Client: The target is the antitoxin Phd_YefM of a type II toxin-antitoxin system, from Arenicella.

Target sequence: MHTMERIDYLTAQEYLARTMRRVCETEQAITIDGAGKDQVVMLPVAQYELIRQCLVNSSLSDADSNVAKDSAKLVE

Starting antibody Fv, numbered sequentially along each chain: VH: DVQLQESGPSLVKPSQTLSLTCSVTGDSITSHEWSWIRKFPGNRLEYMGFVDVDGSKAYNPSLKSRISITRDTSKNQYYLDLNSVTTEDTATYYCANLNTGYWGQGTLVTVSA VL: DIVLTQSPATLSVTPGNSVSLSCRASQSIYKYLHWYQQKSHESPRLLIKYASRLISGIPSRFSGSGSGTDFTLSINSVETEDFGMYFCQQDKYPHETFGGGTKLEIK

Consultant: All the structures here are predicted, and every verdict on binding is computed from them rather than measured.

Client: What does light-chain Y32->H do?

Consultant: It is computed to be neutral, so the baseline stays. In CDR-L1, histidine repeats what tyrosine does, hydrogen bonding to target E5 and lying against E5 and R22. Elsewhere, light-chain K92 gains a salt bridge to E5, while some packing on target I7, T11 and A17 disappears. A smaller polar ring seems an adequate substitute.

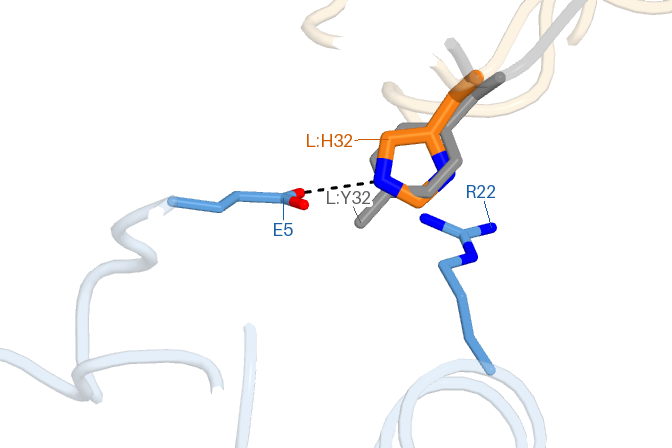
Light-chain Y32->H beside target E5 and R22, with the old side chain gray, the new one orange and target residues blue. Dashes in these pictures mark polar contacts in a single prediction; some don't hold up in repeat predictions, and the text doesn't count them.

Client: And light-chain Y30->F?

Consultant: The calculation shows no real preference, and the edit is not kept. This CDR-L1 tyrosine only grazes target E5. Phenylalanine rests against it more fully, but removing the hydroxyl brings no evident advantage.

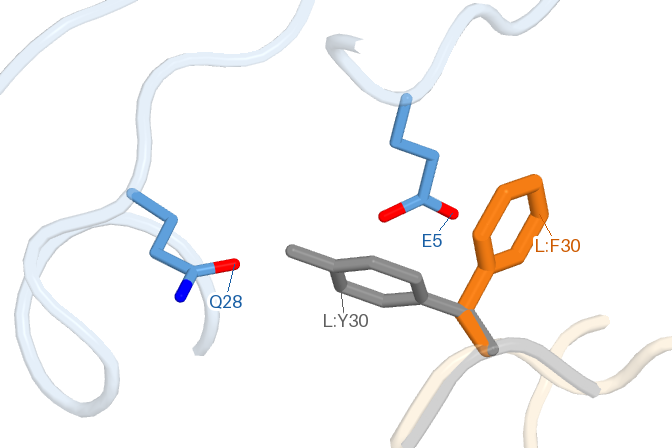
Light-chain Y30->F with target E5 and Q28.

Client: How does light-chain P94->V fare?

Consultant: It is favored by the calculation and enters the baseline. The CDR-L3 proline makes a backbone hydrogen bond to target Y15, whereas valine packs against that tyrosine. CDR-H2 also resettles: heavy-chain S56 meets Y15, and heavy-chain D54 takes over from D52 against target A17, hydrogen bonding to its backbone. Light-chain Y93 gives up target I7 and T11. The benefit may come from enclosing Y15 more snugly between the two chains.

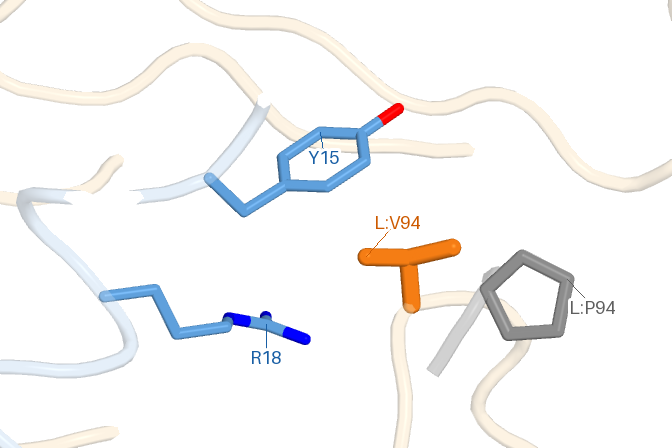
Light-chain P94->V with target Y15 and R18.

Client: What about heavy-chain D54->E/light-chain V94->L?

Consultant: This pair is computed to be strongly unfavorable and is dropped. In the baseline, the aspartate holds target A17 and the valine sits against target Y15. The variant yields no reliable binding pose, so there are no new contacts to read. Each side chain grows by a carbon, which might crowd a close fit, but neither edit can be blamed individually.

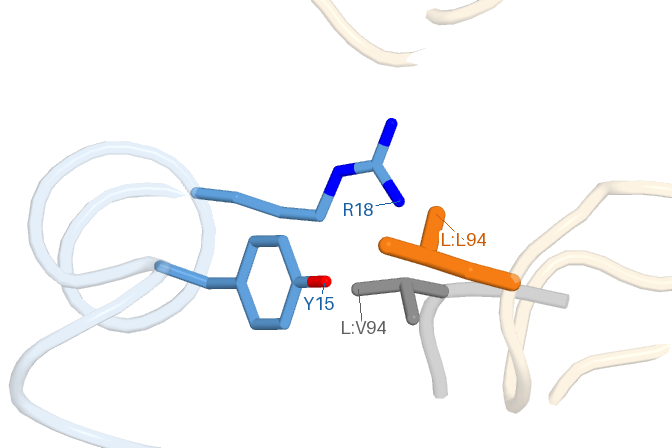
Light-chain V94->L, one edit of the pair, with target Y15 and R18.

Client: What happens with light-chain R53->W?

Consultant: The computed result is about level, and arginine stays. Its hydrogen bond from CDR-L2 to the backbone of target E25 gives way to tryptophan packing on target E25 and T26. Light-chain K49, in the framework, also forms a salt bridge with E25. This end of the site appears to accept either arrangement.

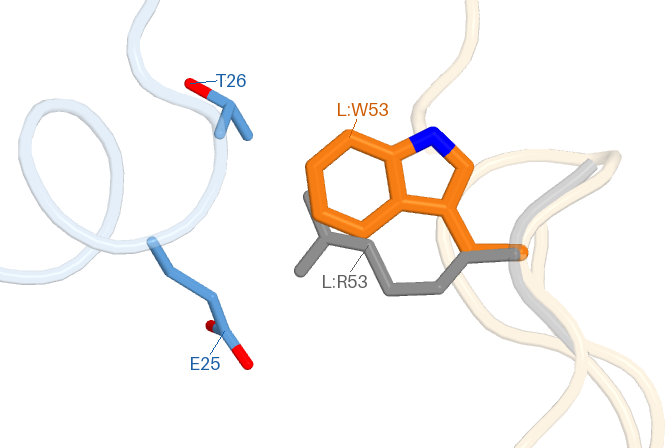
Light-chain R53->W with target E25 and T26.

Client: And heavy-chain D52->G/light-chain R53->I?

Consultant: The calculation disfavors this variant heavily, so it is set aside. The CDR-H2 aspartate loses its salt bridge to target R21 and its hydrogen bond to the backbone of target R18, and the arginine's bond to target E25 goes too. Neither replacement keeps a stable contact. Heavy-chain D54 and S56 also let go of target A17 and Y15, and new contacts from heavy-chain N99 and light-chain K49 do not compensate. Since light-chain 53 tolerates tryptophan, I suspect the glycine more, though the pair cannot establish that.

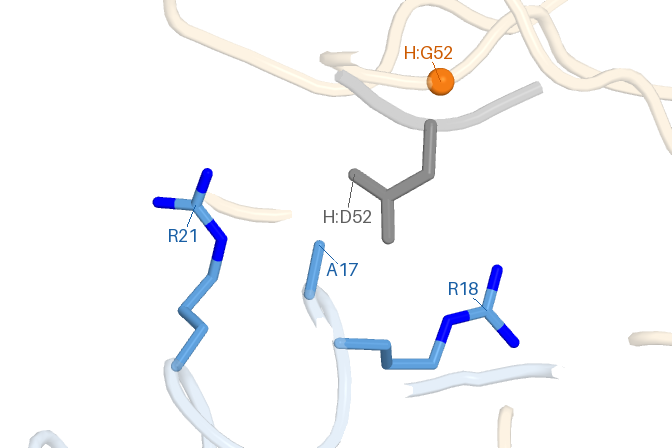
Heavy-chain D52->G, one edit of the pair, with target A17, R18 and R21.

Client: How about heavy-chain A58->I?

Consultant: It is computed to be unfavorable, and alanine remains. Both residues touch target Y15 from CDR-H2, but with isoleucine, heavy-chain S56 leaves Y15 and heavy-chain D54 leaves target A17. Added packing on target I7, T11 and R21 does not make up for it. Branching so near the backbone may keep the loop from settling against the target.

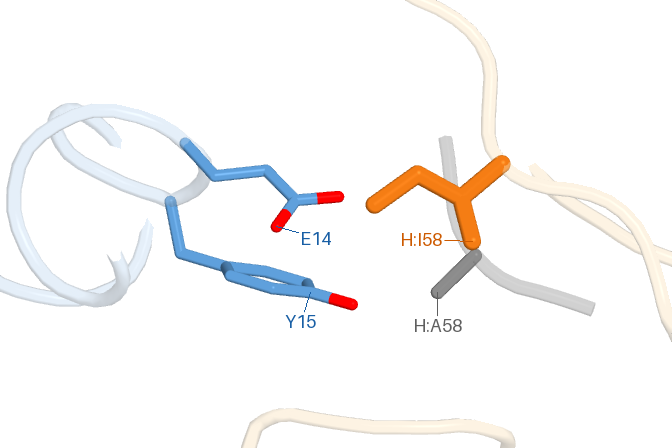
Heavy-chain A58->I with target E14 and Y15.

Client: What comes of heavy-chain F50->Q?

Consultant: That edit is strongly disfavored by the calculation and is not kept. The CDR-H2 phenylalanine lies against both target Y15 and R18. Glutamine offers a hydrogen bond to R18 but loses the packing, and the contacts of heavy-chain D54 and S56 vanish as well. A flexible amide apparently cannot replace a broad ring, which suits both tyrosine and arginine as neighbors.

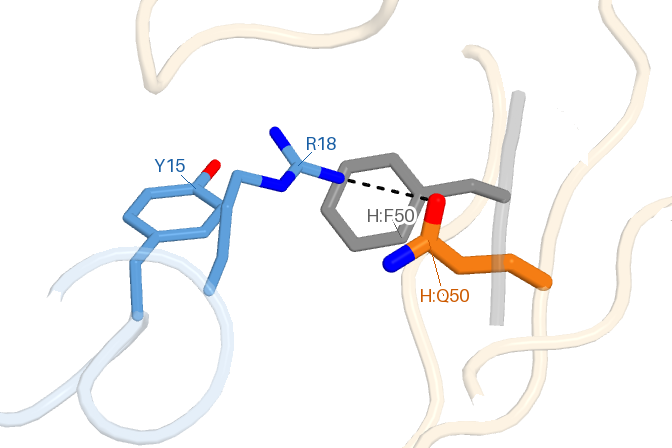
Heavy-chain F50->Q with target Y15 and R18.

Client: And light-chain Y93->F?

Consultant: It is computed to make little difference, leaving the baseline unchanged. This CDR-L3 tyrosine has a backbone hydrogen bond to target R18, while phenylalanine only brushes that residue. Neither the hydroxyl nor that bond seems essential here.

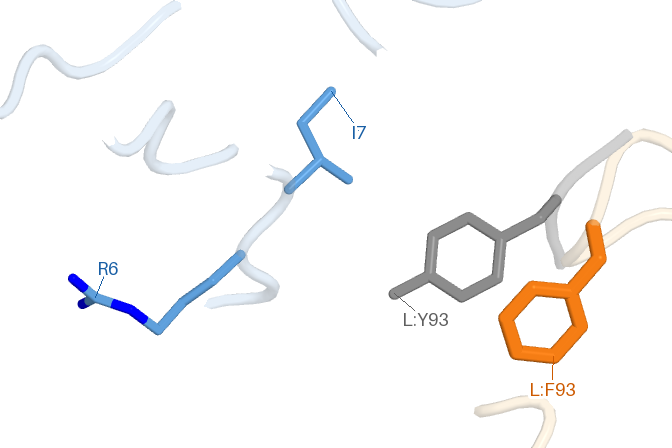
Light-chain Y93->F with target R6 and I7.

Client: What does light-chain Y32->F do?

Consultant: The calculation neither favors nor disfavors it, so tyrosine stays. Without the hydroxyl, the hydrogen bond to target E5 is gone, but the ring still covers target E5 and R22 and now reaches T26. Light-chain D91 also loses its salt bridge to R22. Taken with the histidine variant, this suggests that ring packing is what this position mainly supplies.

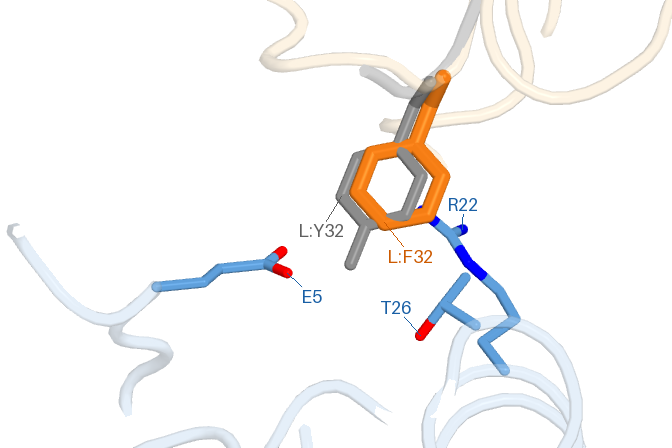
Light-chain Y32->F with target E5, R22 and T26.

Client: How does heavy-chain A58->M fare?

Consultant: It comes out neutral in the calculation and is not carried forward. Methionine touches target Y15 as alanine does. Heavy-chain S56 loses its contact with Y15, but heavy-chain D54 keeps hold of target A17. Size alone therefore seems not to be isoleucine's problem, since a flexible, unbranched side chain is accommodated.

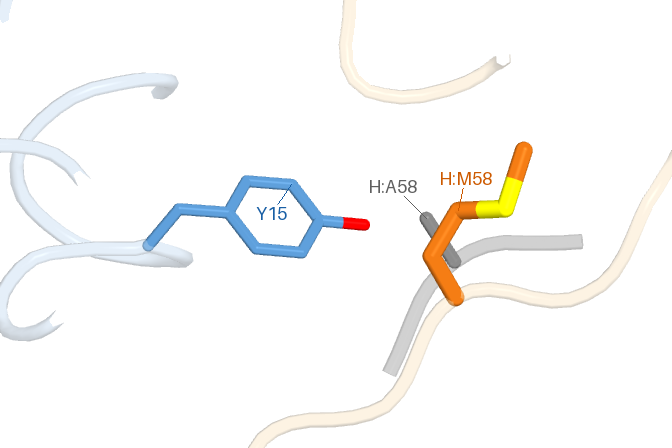
Heavy-chain A58->M with target Y15.

Client: What about light-chain Y30->I?

Consultant: This edit is computed to be favorable and joins light-chain V94 in the baseline. Tyrosine in the current model packs against target E5, and so does isoleucine, so the contacts do not explain the gain. With phenylalanine neutral earlier, a compact aliphatic group may simply fit beside this target loop better than a ring.

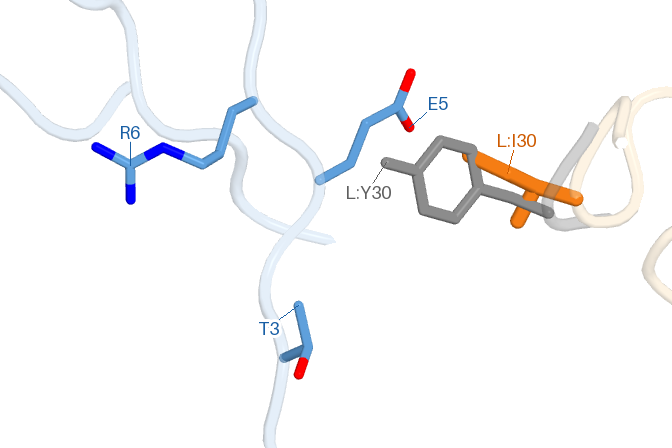
Light-chain Y30->I with target T3, E5 and R6.

Client: And heavy-chain F50->I?

Consultant: The calculation disfavors it by a wide margin, and phenylalanine stays. Isoleucine loses the packing on target Y15 and hardly reaches target R18. Heavy-chain D52 and D54 also lose their hydrogen bonds to the backbone of target R18 and A17. As both polar glutamine and nonpolar isoleucine fare badly, the ring's shape and reach probably matter beyond its hydrophobicity.

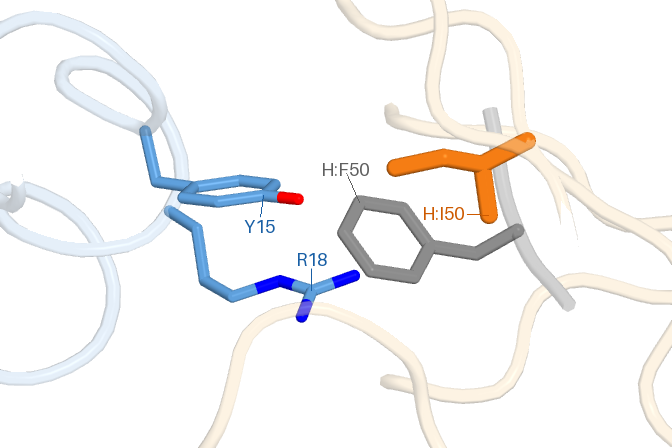
Heavy-chain F50->I with target Y15 and R18.

Client: What happens with light-chain Y93->D/E96->Y?

Consultant: The pair is favored by the calculation, and both edits enter the baseline. Light-chain 93 goes from a glancing contact with target R18 to a backbone hydrogen bond. At light-chain 96, a salt bridge to R18 becomes a hydrogen bond from tyrosine, and light-chain D91 adds a backbone bond to the same arginine. Heavy-chain E33, F50 and D52 all lose contacts with it.

In effect, R18 shifts its contacts toward CDR-L3. Well-placed hydrogen bonds may serve it better than the earlier charge pairs, but the credit cannot be divided between the edits.

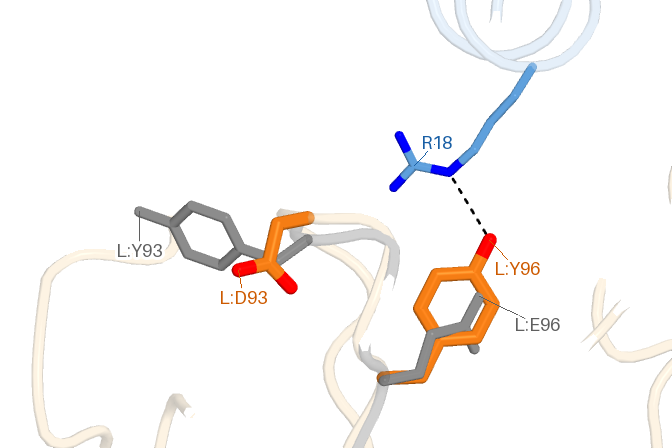
Light-chain Y93->D/E96->Y with target R18.

Client: How about heavy-chain E33->Q?

Consultant: No real change is computed, so glutamate remains. Its salt bridge from CDR-H1 to target R21 is lost, and glutamine only skims target R18 and R21. Meanwhile, heavy-chain F50 returns to R18 and heavy-chain N99 hydrogen bonds to target E25. The charge looks dispensable, perhaps because heavy-chain D52 still pairs with R21.

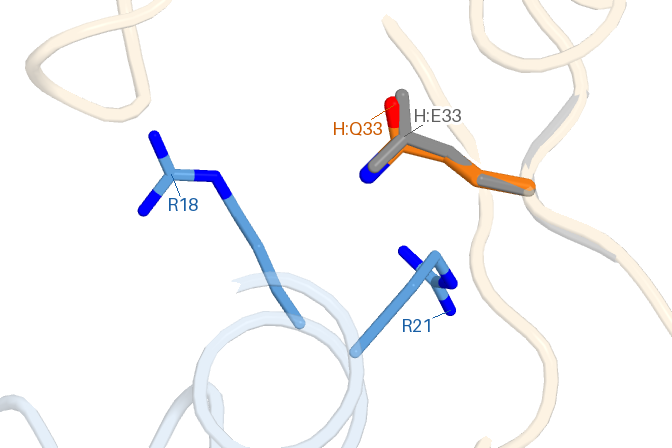
Heavy-chain E33->Q with target R18 and R21.

Client: What does light-chain Y96->G do?

Consultant: It is computed to be unfavorable, and tyrosine is retained. Glycine has no side chain to hydrogen bond to target R18. The backbone bonds from light-chain D91 and D93 to R18, and from light-chain K92 to target R22, disappear too. Heavy-chain E33 and F50 regain R18 and light-chain K49 pairs with target E25, without making good the loss. The tyrosine seems to help organize the whole CDR-L3 network.

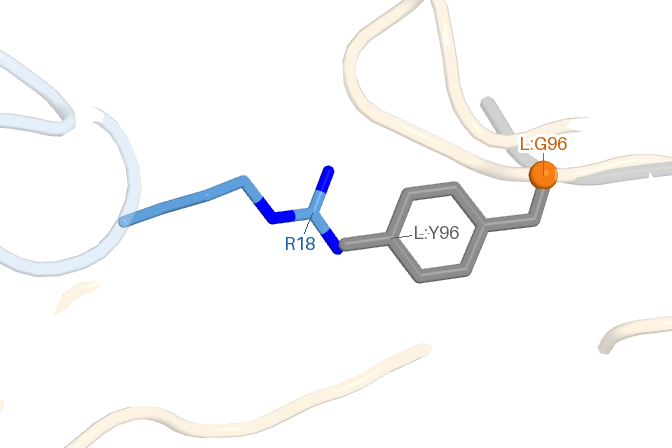
Light-chain Y96->G with target R18.

Client: And heavy-chain K57->L?

Consultant: The calculation rates it about even, so the baseline stands. This CDR-H2 position hydrogen bonds to target Y15 through its backbone, which leucine can do as well as lysine. Heavy-chain F50 regains packing on target R18, while heavy-chain D54 loses its hydrogen bond to target A17. The side chain itself appears to matter little.

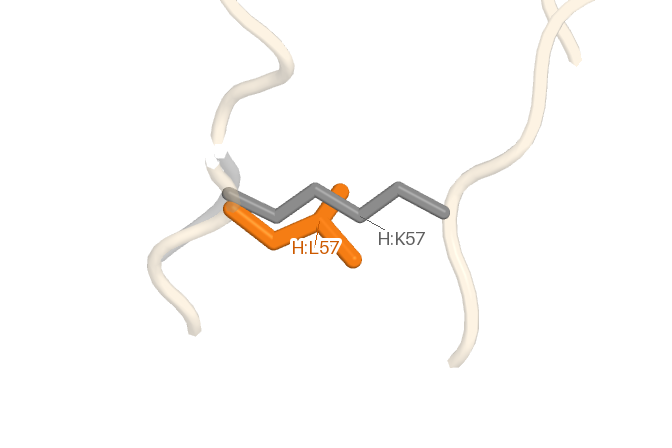
Heavy-chain K57->L, with no target residue close enough to be drawn.

Client: Which design is best overall?

Consultant: The one carrying light-chain Y30->I/Y93->D/P94->V/E96->Y, with the heavy chain unchanged. The calculation favors it strongly over the start, although its predicted interface is only moderately confident.

Its sequence is: VH: DVQLQESGPSLVKPSQTLSLTCSVTGDSITSHEWSWIRKFPGNRLEYMGFVDVDGSKAYNPSLKSRISITRDTSKNQYYLDLNSVTTEDTATYYCANLNTGYWGQGTLVTVSA VL: DIVLTQSPATLSVTPGNSVSLSCRASQSIIKYLHWYQQKSHESPRLLIKYASRLISGIPSRFSGSGSGTDFTLSINSVETEDFGMYFCQQDKDVHYTFGGGTKLEIK

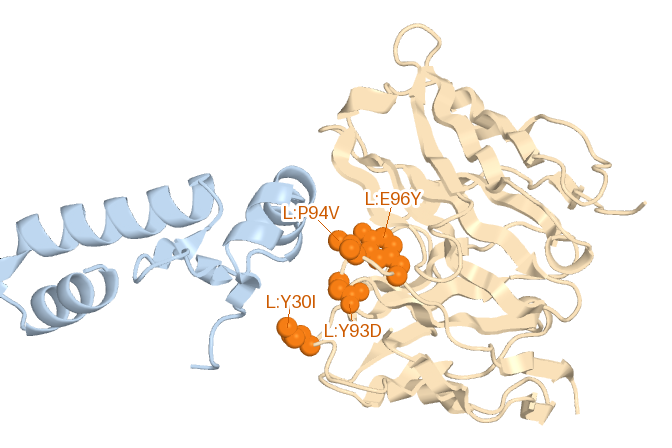
The whole final complex, with the target pale blue, the binder pale orange and side chains that differ from the start as orange spheres.

Client: So what does this target want from a binder?

Consultant: The predictions favor a close fit around target Y15, with an aromatic ring at heavy-chain 50, valine at light-chain 94, and a small or flexible residue at heavy-chain 58. For the target's helical arginines, they favor polar partners: light-chain Y96 and the backbone of light-chain D91 and D93 for R18, heavy-chain D52 for R21, and light-chain D91 and K92 for R22. Heavy-chain D54 contacts the adjoining target A17.

Beside target E5, they favor isoleucine at light-chain 30 and accept tyrosine, histidine or phenylalanine at light-chain 32. Target E25 and T26 meet light-chain Y50, with either arginine or tryptophan tolerated at light-chain 53. Heavy-chain 33 and 57 also allow some latitude.

The predictions argue against removing the ring at heavy-chain 50, placing isoleucine at heavy-chain 58, or stripping light-chain 96 to glycine. They also disfavor lengthening heavy-chain 54 and light-chain 94 together, and combining glycine at heavy-chain 52 with isoleucine at light-chain 53. The recurring warning sign is CDR-H2 slipping away from target Y15 and A17.